# Interface edits in an antibody Fv designed against a DUF2187 protein

The starting design was an antibody Fv that lay across several strands and adjoining loops of a DUF2187 domain-containing protein from *Neobacillus piezotolerans*. All structures and outcomes described here were computed, and binding was never measured. Residues are numbered sequentially along each chain.

Target: MAKKRAKIGDQISFTRKDCTCEGIVEIVRDSSVIVEVSKEFAERLGYDTPKTVVRHSNYSILASSETA

Starting design: VH: EVQLVESGGGVVQPGRSLRLSCAASGFTFSDYNMHWVRQAPGKGPEWVAVIIAVFNNKHSADSVKGRFTISRDNSFNTLYLQMNSLGPEDTAVYYCARNGDSHRGPGSKAVLGFWGQGTLVTVSS VL: QSVLTQPPSVSGAPGQRVTISCTGSSSLIGDDNTVHWYQQLPGRAPKLLIFDNNKRPSGVPDRFSGSKSGTSASLAITGLQTEDEAYYYCQSYDVFLSKVVFGGGTKVTVL

Computed backbone of the complex, before any changes:
């Protein structure tokens, strides 16, 4: 099935190390998005900054600020 | 219409603290990332800090990290900057700025579409 | 290190075209960021002029245009007018460091 790509500013959900994680899209690349996550999730996952990369196939869009 | 009004500037001695406020109106304050930007006399703008609307993550410039803390009170539509251990290098006009021209979300674009009038902080002995 | 470099000044006669360059590292001007431009009139706060490299907010005349190529961005002003005499700043965002960076500014003088 074709998946809708997230846009900058969208909130997404993805799985990392068996945790459901949420992020806000900051960059849209051809194969992936760069997202900001909560500092709590970053610390839990051992990230130095609250940023991570998620492939387009590996997330769901939770909310778009543009649509109801 | 979007309005941002800074207050709390003044003259302080080195080593002292000061808290700036920014009263926001004309938009849903809790939806937007908010920034502080400062401009020393005769210099260009220098970004100070951002607070992200989602998660309330905070990021700041290295020059102020550990000394300045950005915060917000969404029930009072107010942004704050707590400035500790002030030195002469912190003398500037401090601007409150809203992220985006009309976009919501994190500082991915970090477009500063709306600025207040600024409040002057002078650090002198 | 995280620096955006602009010429300190440019000048032109009324009606002429001027350009302002903005250069930086690939972490500031590259595939992962866009460049924004601000105009600052004397005694005023900066005002957003161009965002996302080449987009104009409502109310900005089309004689202002922007572009980005490689690690360089450019603001062009065509049909230069006396009210365009101001300081102009480029700005970008380093996503991975979560830092906003402004250029040092360019004074535009109308001769």
């Amino acid at each position: 099935m074709a998946k809708k790509r997230a846009k900058i500013g969208d909130q997404i959900s993805f799985t990392r190390k068996d945790c459901t994680c949420e992020g806000i899209v900051e960059i849209v690349r051809d194969s992936s998005v760069i997202v900001e996550v909560s500092k709590e999730f970053a610390e839990r996952l051992g990230y130095d900054t609250p940023k991570t990369v998620v492939r387009h196939s590996n997330y769901s869009i939770l909310a778009s600020s543009e649509t109801a | 219409e979007v309005q941002l009004v800074e207050s709390g500037g003044g003259v302080v001695q080195p080593g002292r603290s000061l808290r700036l406020s920014c009263a926001a109106s004309g938009f849903t304050f809790s939806d937007y990332n908010m920034h502080w930007v400062r401009q020393a006399p005769g210099k260009g703008p220098e970004w100070v800090a951002v607070i992200i609307a989602v998660f309330n993550n905070k990021h700041s410039a290295d020059s102020v990290k550990g000394r300045f803390t950005i915060s917000r009170d969404n029930s009072f539509n107010t942004l704050y900057l707590q400035m500790n251990s002030l030195g002469p290098e912190d003398t500037a006009v401090y601007y409150c700025a809203r992220n985006g021209d009309s976009h919501r979300g994190p500082g991915s674009k970090a477009v500063l579409g709306f600025w207040g009038q600024g409040t002057l902080v002078t650090v002198s002995s | 290190q995280s620096v955006l470099t602009q010429p300190p000044s440019v000048s032109g006669a009324p009606g002429q075209r001027v350009t302002i360059s903005c250069t930086g590292s690939s972490s500031l001007i590259g595939d992962d960021n866009t460049v924004h431009w601000y105009q600052q009139l004397p005694g005023r706060a900066p005002k957003l002029l161009i965002f996302d490299n080449n987009k104009r907010p409502s109310g900005v005349p089309d004689r202002f245009s922007g572009s980005k190529s490689g690690t360089s961005a450019s603001l062009a002003i065509t049909g230069l007018q006396t009210e365009d005499e101001a300081y102009y700043y480029c700005q970008s965002y380093d996503v991975f460091l979560s830092k906003v960076v402004f250029g040092g500014g360019t004074k535009v003088t109308v001769l």

Heavy-chain CDR-H2 placed Val54 against the target's Ile24 and Phe55 against its Glu22, Gly23, Val37 and Ser38, while heavy-chain Asn57 and His59 hydrogen-bonded to target Glu36. CDR-H3 reached target Ile8, Glu26 and Ser65. In the light chain, Asp32 formed a salt bridge with target Arg29, Val95 and Phe96 covered target Ile27 and Ile34, and Tyr93, Ser98 and the Val95 backbone hydrogen-bonded to target Lys51. Each design was made from, and compared with, the best so far, called the parent.

## 1. Heavy-chain Phe55 and Pro106, light-chain Asp32

With glutamine in place of heavy-chain Phe55, methionine in place of heavy-chain Pro106 and tyrosine in place of light-chain Asp32, predicted binding was far weaker. No reliable complex emerged. Losing both an aromatic ring and the charge paired with target Arg29 was a plausible cause.

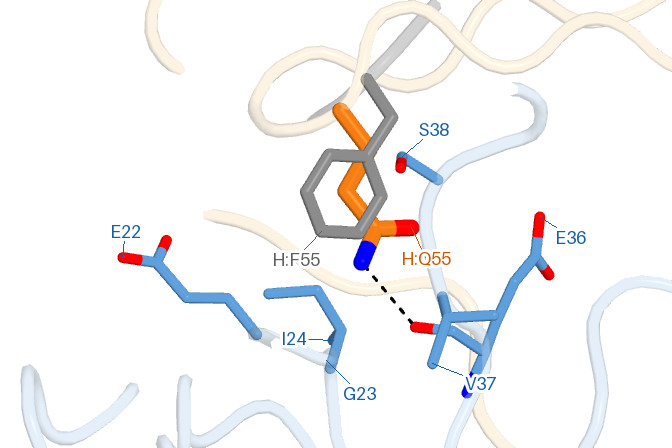
Glutamine (orange) in place of heavy-chain Phe55 (gray), with target Glu22, Gly23, Val37 and Ser38 (blue). Each close-up shows one of several predicted models, with close polar atoms joined by dashes; the description keeps to bonds found in a majority of the models.

## 2. Heavy-chain Phe55, Gly105 and Lys109

The heavy chain received proline in place of Phe55, alanine in place of Gly105 and phenylalanine in place of Lys109, and the design ranked far lower. Its placement was uncertain. Proline probably could not cover the surface beneath Phe55, although Lys109's contact with target Ile8 was also at stake.

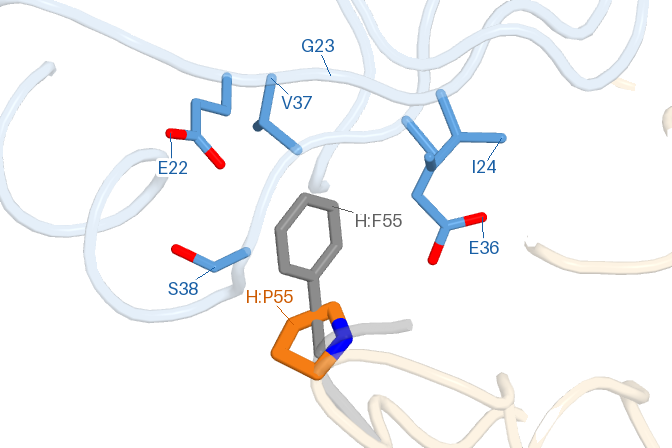
Proline in place of heavy-chain Phe55, overlaid on the parent beside target Gly23, Val37 and Ser38.

## 3. Light-chain Asp32

Glutamate in place of light-chain Asp32 was expected to enhance affinity. This CDR-L1 residue kept its contact with target Ile27 and its salt bridge to Arg29, and now also lay against that arginine. Light-chain Phe96 gained contact with Ile27 too. The extra methylene apparently improved the fit while preserving the charge, and this design became the parent.

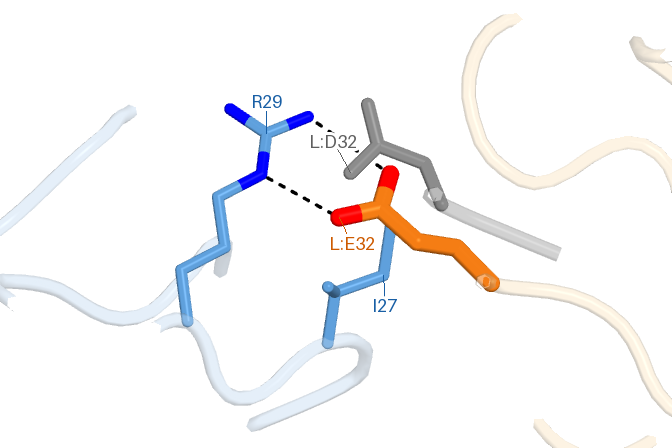
Glutamate in place of light-chain Asp32, with target Ile27 and Arg29.

## 4. Light-chain Val95

With proline in place of light-chain Val95, computed binding went down. This CDR-L3 position retained its contact with target Ile27 and its backbone hydrogen bond to Lys51, but no longer rested against Glu26. A backbone hydrogen bond between heavy-chain Lys58 and target Lys39 also disappeared. Either loss may have mattered in this parent.

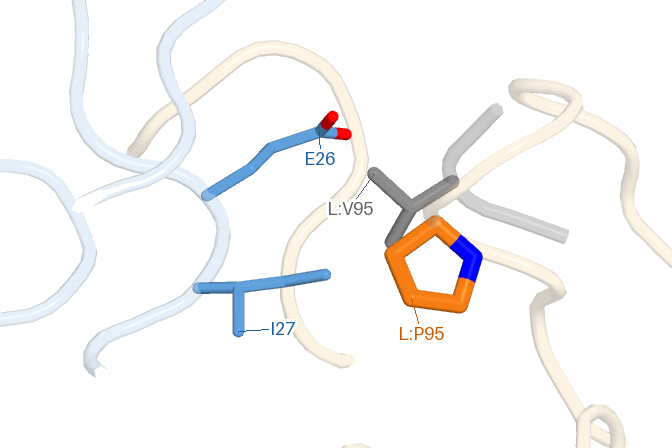
Proline in place of light-chain Val95, with target Glu26 and Ile27.

## 5. Heavy-chain Ile52

A design with lysine in place of heavy-chain Ile52 was predicted to bind more weakly. The CDR-H2 isoleucine had only grazed target Glu36, whereas lysine formed salt bridges with Glu26 and Glu36. It also came close to target Lys51, so repulsion and the cost of stripping water from a charge may have outweighed the gain here.

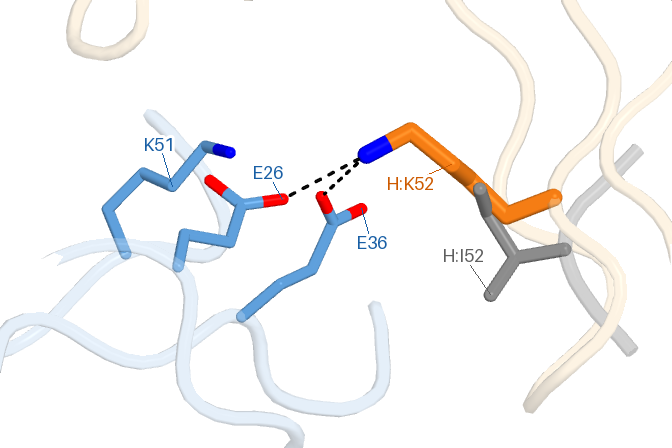
Lysine in place of heavy-chain Ile52, with target Glu26, Glu36 and Lys51.

## 6. Heavy-chain Arg98 and Gly105, light-chain Tyr93

Leucine in place of heavy-chain Arg98, histidine in place of heavy-chain Gly105 and asparagine in place of light-chain Tyr93 together weakened predicted binding. Position 98 had no persistent target contact in either form, and position 105 still only brushed target Ser65. Asparagine lost the tyrosine's faint contacts with target Glu26, Glu36 and Lys51. These small differences did not clearly explain the result.

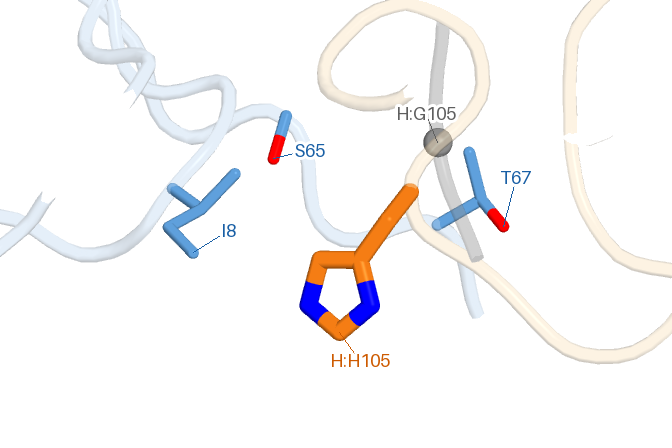
Histidine in place of heavy-chain Gly105, with target Ile8, Ser65 and Thr67.

## 7. Heavy-chain Phe55

Tyrosine in place of heavy-chain Phe55 was expected to reduce affinity sharply. Phenylalanine had nestled against target Glu22, Gly23, Ile24, Val37 and Ser38, but the variant could not be placed reliably. Since only a hydroxyl was added, the site appeared sensitive to extra length or polarity.

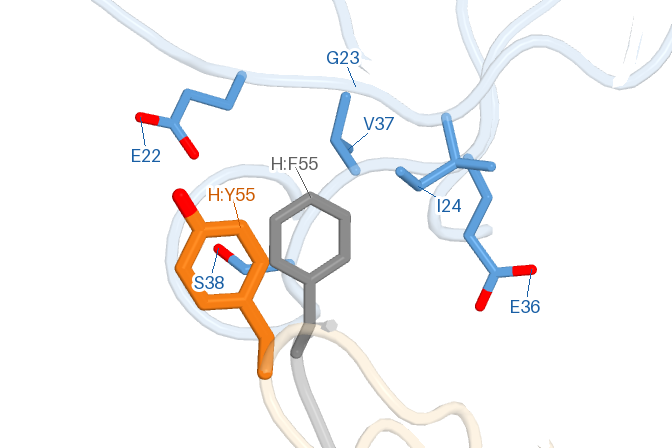
Tyrosine in place of heavy-chain Phe55, overlaid on the parent beside target Glu22, Gly23, Ile24 and Val37.

## 8. Heavy-chain Ile52, His59 and Ser108

When the heavy chain carried lysine in place of Ile52, phenylalanine in place of His59 and histidine in place of Ser108, computed binding went up. Lys52 again bridged target Glu26 and Glu36 near Lys51. Phe59 traded a hydrogen bond to target Glu36 for packing against Glu36 and Pro50, while position 108 made only glancing contacts before and after.

Because Lys52 alone had ranked lower, the gain presumably required at least one of its companions. An aromatic ring suits proline's nonpolar surface, but Phe59 was never tested alone. All three edits passed into the new parent.

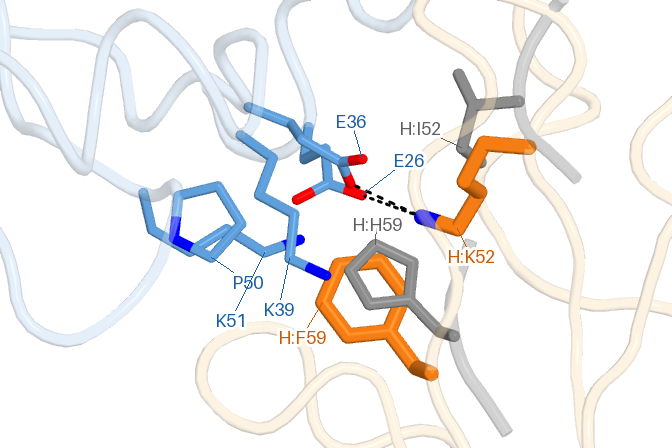
Phenylalanine in place of heavy-chain His59 and lysine in place of heavy-chain Ile52, with target Glu26, Glu36, Pro50 and Lys51.

## 9. Heavy-chain Phe55

Asparagine in place of heavy-chain Phe55 ranked far lower. No dependable binding mode was found. A small polar amide was probably a poor substitute for the ring spanning target Gly23, Val37 and their neighbors.

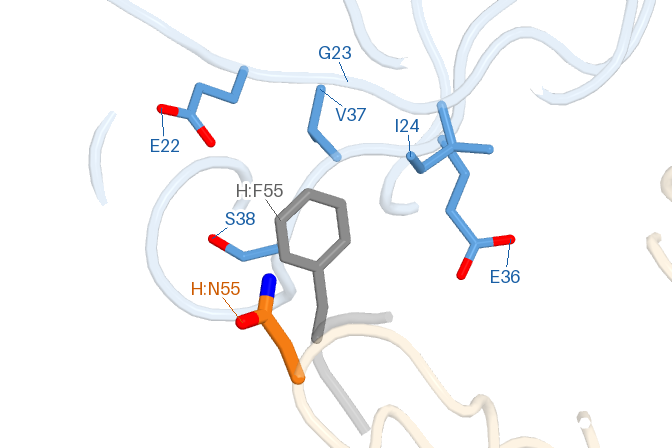
Asparagine in place of heavy-chain Phe55, overlaid on the parent beside target Gly23, Val37 and Ser38.

## 10. Light-chain Phe96

With aspartate in place of light-chain Phe96, computed binding fell steeply. The ring had covered target Ile27 and Ile34, and the variant had no well-defined position. Setting a charge against these hydrophobic side chains was likely costly.

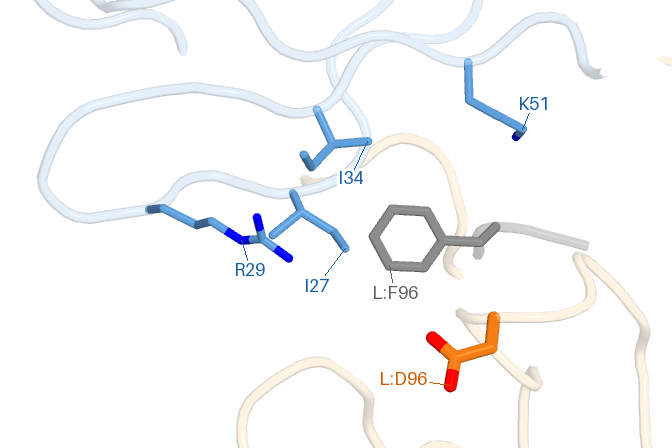
Aspartate in place of light-chain Phe96, overlaid on the parent beside target Ile27 and Ile34.

## 11. Heavy-chain Phe55 and Pro106, light-chain Phe96

Tyrosine in place of both heavy-chain Phe55 and light-chain Phe96, with arginine in place of heavy-chain Pro106, gave weaker predicted binding. Tyr55 lost contact with target Glu22 and Ile24, Tyr96 lost Ile34 but hydrogen-bonded to target Arg29, and Arg106 settled against target Gly9. The lost packing may have outweighed the additions. The decline was smaller than in design 7, but both the parent and the accompanying edits differed.

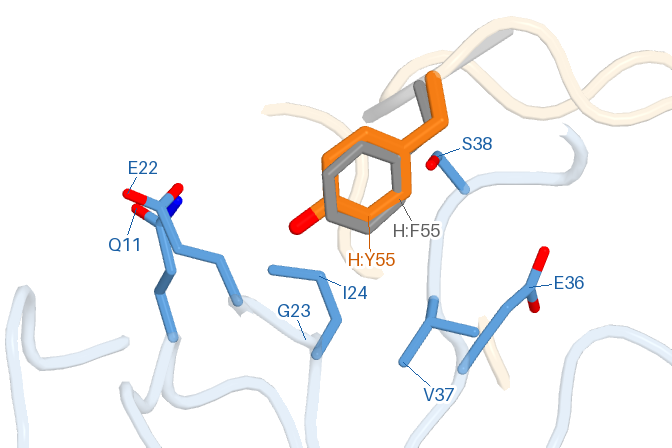
Tyrosine in place of heavy-chain Phe55, with target Gly23, Val37 and Ser38.

## 12. Light-chain Ser98

Aspartate in place of light-chain Ser98 was expected to reduce affinity greatly. Serine had hydrogen-bonded to target Lys51. Although aspartate could in principle pair with lysine, no trustworthy complex resulted, perhaps because nearby target Glu26 and Glu36 repelled it or because it was too large.

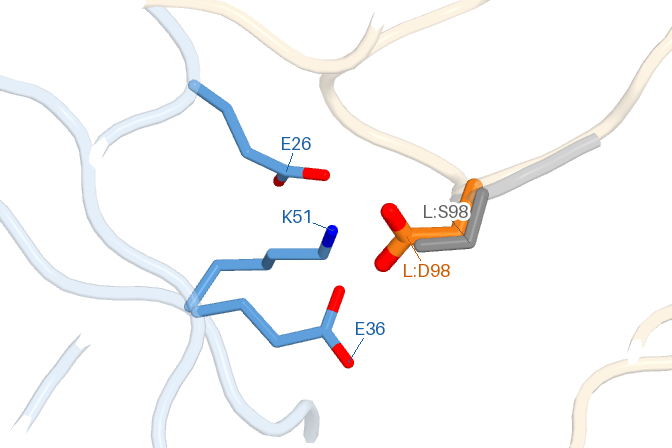
Aspartate in place of light-chain Ser98, overlaid on the parent beside target Glu26, Glu36 and Lys51.

## 13. Light-chain Ser98

With asparagine in place of light-chain Ser98, the Fv was predicted to bind much more weakly. It shifted on the target, leaving Asn98 just brushing target Gly46 and Tyr47. Target Lys51 lost its hydrogen bonds to both position 98 and the light-chain Val95 backbone. Since a neutral replacement also fared badly, serine's size and geometry seemed a better explanation than charge alone.

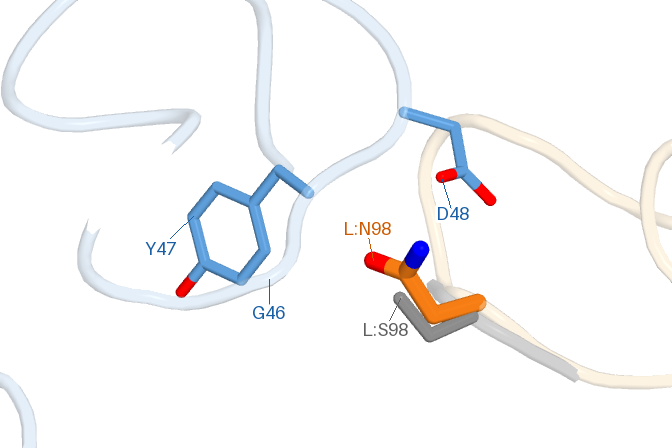
Asparagine in place of light-chain Ser98, with the parent superimposed, beside target Gly46, Tyr47 and Asp48.

## 14. Heavy-chain Phe55 and Gly105, light-chain Tyr93

This design carried tryptophan in place of heavy-chain Phe55 and aspartate in place of both heavy-chain Gly105 and light-chain Tyr93, and it ranked far lower. Its orientation was unresolved. Tryptophan may have been too bulky, and Asp93 put an acid where tyrosine had hydrogen-bonded to target Glu26, but the effects could not be separated.

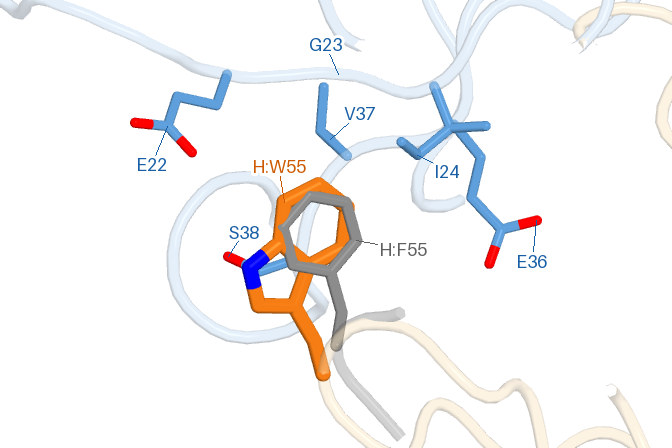
Tryptophan in place of heavy-chain Phe55, overlaid on the parent beside target Gly23, Ile24 and Val37.

## 15. Heavy-chain Asn99, light-chain Val95 and Phe96

With aspartate in place of heavy-chain Asn99, proline in place of light-chain Val95 and leucine in place of light-chain Phe96, the Fv was predicted to bind more tightly. Position 99 made no lasting target contact before or after. Leu96 preserved the hydrophobic contacts with target Ile27 and Ile34, and Pro95 again kept Ile27 and Lys51 while losing Glu26.

The contacts did not explain the gain. Proline alone had ranked lower in an earlier parent, so its effect may depend on the surrounding residues. The three edits were carried forward together.

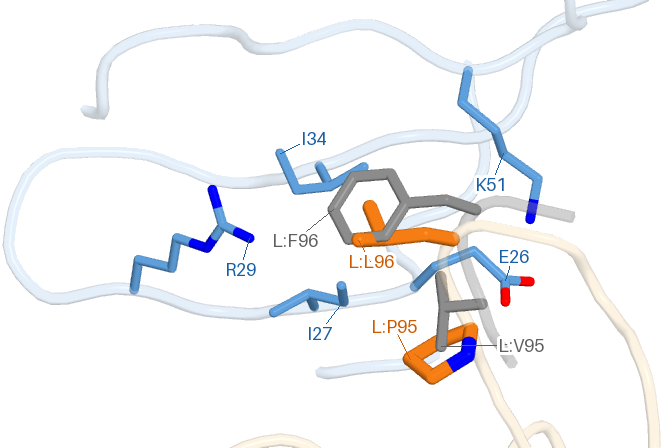
Leucine in place of light-chain Phe96 and proline in place of light-chain Val95, with target Ile27, Ile34 and Lys51.

## 16. Heavy-chain Val54, light-chain Tyr93 and Leu96

Isoleucine in place of both heavy-chain Val54 and light-chain Leu96, with lysine in place of light-chain Tyr93, sent computed binding sharply down. Ile54 still met target Ile24, and Lys93 turned the hydrogen bond with target Glu26 into a salt bridge. Ile96 made a backbone hydrogen bond to target Lys51 but no longer covered Ile27 and Ile34, a plausible though unproven source of the decline.

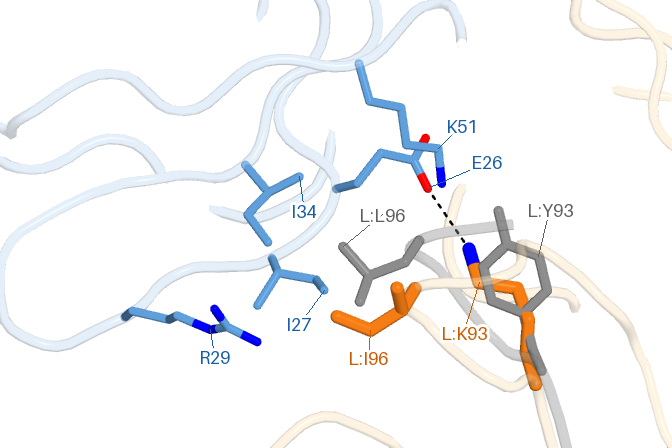
Isoleucine in place of light-chain Leu96 and lysine in place of light-chain Tyr93, with target Glu26, Ile27, Ile34 and Lys51.

## 17. Heavy-chain Val54 and Arg104, light-chain Glu32

Glutamate in place of heavy-chain Val54, lysine in place of heavy-chain Arg104 and glutamine in place of light-chain Glu32 made predicted binding far weaker. The complex was too uncertain to interpret. Arg104 had lacked stable target contacts in the parent, so the likelier causes were a new charge beside target Ile24 and removal of the charge facing target Arg29.

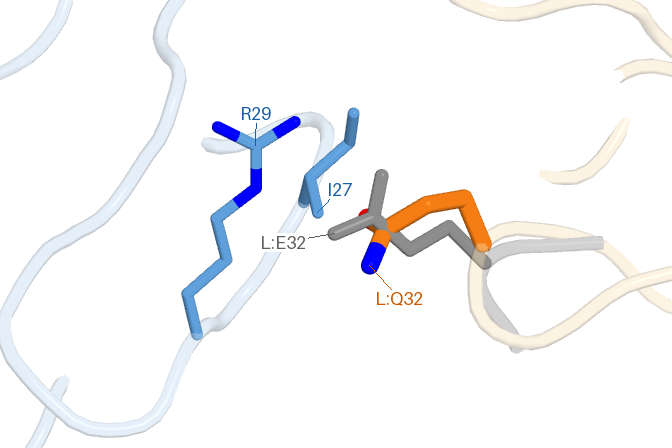
Glutamine in place of light-chain Glu32, overlaid on the parent beside target Ile27 and Arg29.

## 18. Heavy-chain His108

Methionine in place of heavy-chain His108 was expected to reduce affinity. The CDR-H3 histidine had rested against target Gly9, whereas methionine held no consistent contact. A flat ring may lie against the exposed backbone of glycine more readily than a flexible chain does.

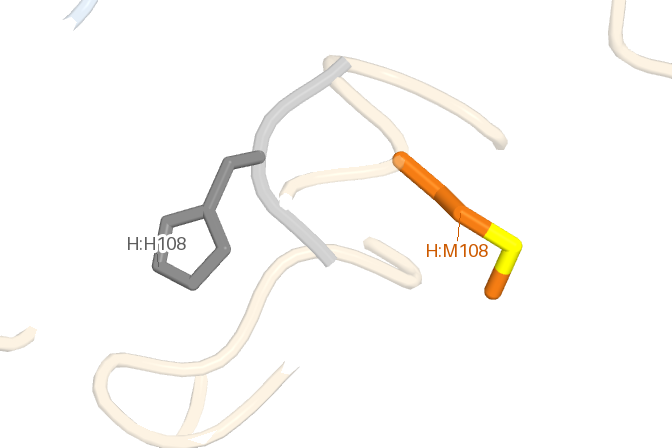
Methionine in place of heavy-chain His108, with the parent superimposed.

## The resulting design and what the target favors

Design 15 was the best overall and ranked far higher than the start, with a confidently predicted interface. It carried heavy-chain Lys52, Phe59, Asp99 and His108, and light-chain Glu32, Pro95 and Leu96.

Final design: VH: EVQLVESGGGVVQPGRSLRLSCAASGFTFSDYNMHWVRQAPGKGPEWVAVIKAVFNNKFSADSVKGRFTISRDNSFNTLYLQMNSLGPEDTAVYYCARDGDSHRGPGHKAVLGFWGQGTLVTVSS VL: QSVLTQPPSVSGAPGQRVTISCTGSSSLIGDENTVHWYQQLPGRAPKLLIFDNNKRPSGVPDRFSGSKSGTSASLAITGLQTEDEAYYYCQSYDPLLSKVVFGGGTKVTVL

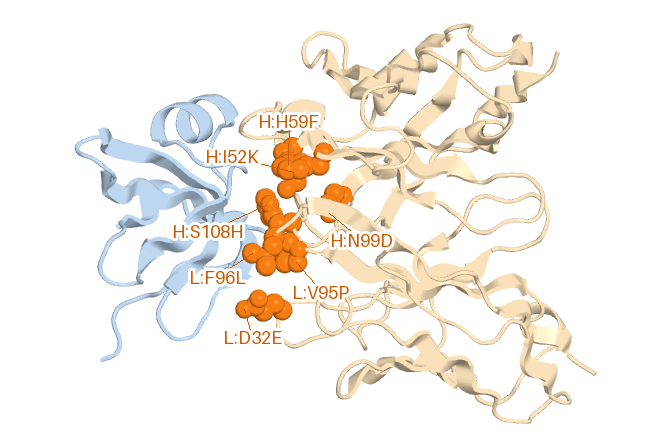
The final complex, with the target pale blue, the Fv pale orange and side chains that differ from the start as orange spheres.

The predictions favored closely fitted nonpolar side chains at two sites: phenylalanine at heavy-chain 55, over target Gly23 and Val37, and leucine or phenylalanine at light-chain 96, over target Ile27 and Ile34. Among polar contacts, they favored glutamate at light-chain 32 for target Arg29 and a small serine at light-chain 98 for target Lys51.

Other contacts were retained without being tested singly: heavy-chain Val54 on target Ile24, heavy-chain Asn57 bonded to Glu36, and light-chain Tyr93 bonded to Glu26. Heavy-chain Lys52 was favored only alongside Phe59, which covered target Pro50, and His108, which outranked methionine beside target Gly9.

The predictions argued against replacing heavy-chain Phe55, even with tyrosine, enlarging light-chain Ser98 to aspartate or asparagine, or putting a charge on the target's isoleucines. A new salt bridge was not in itself enough to strengthen predicted binding.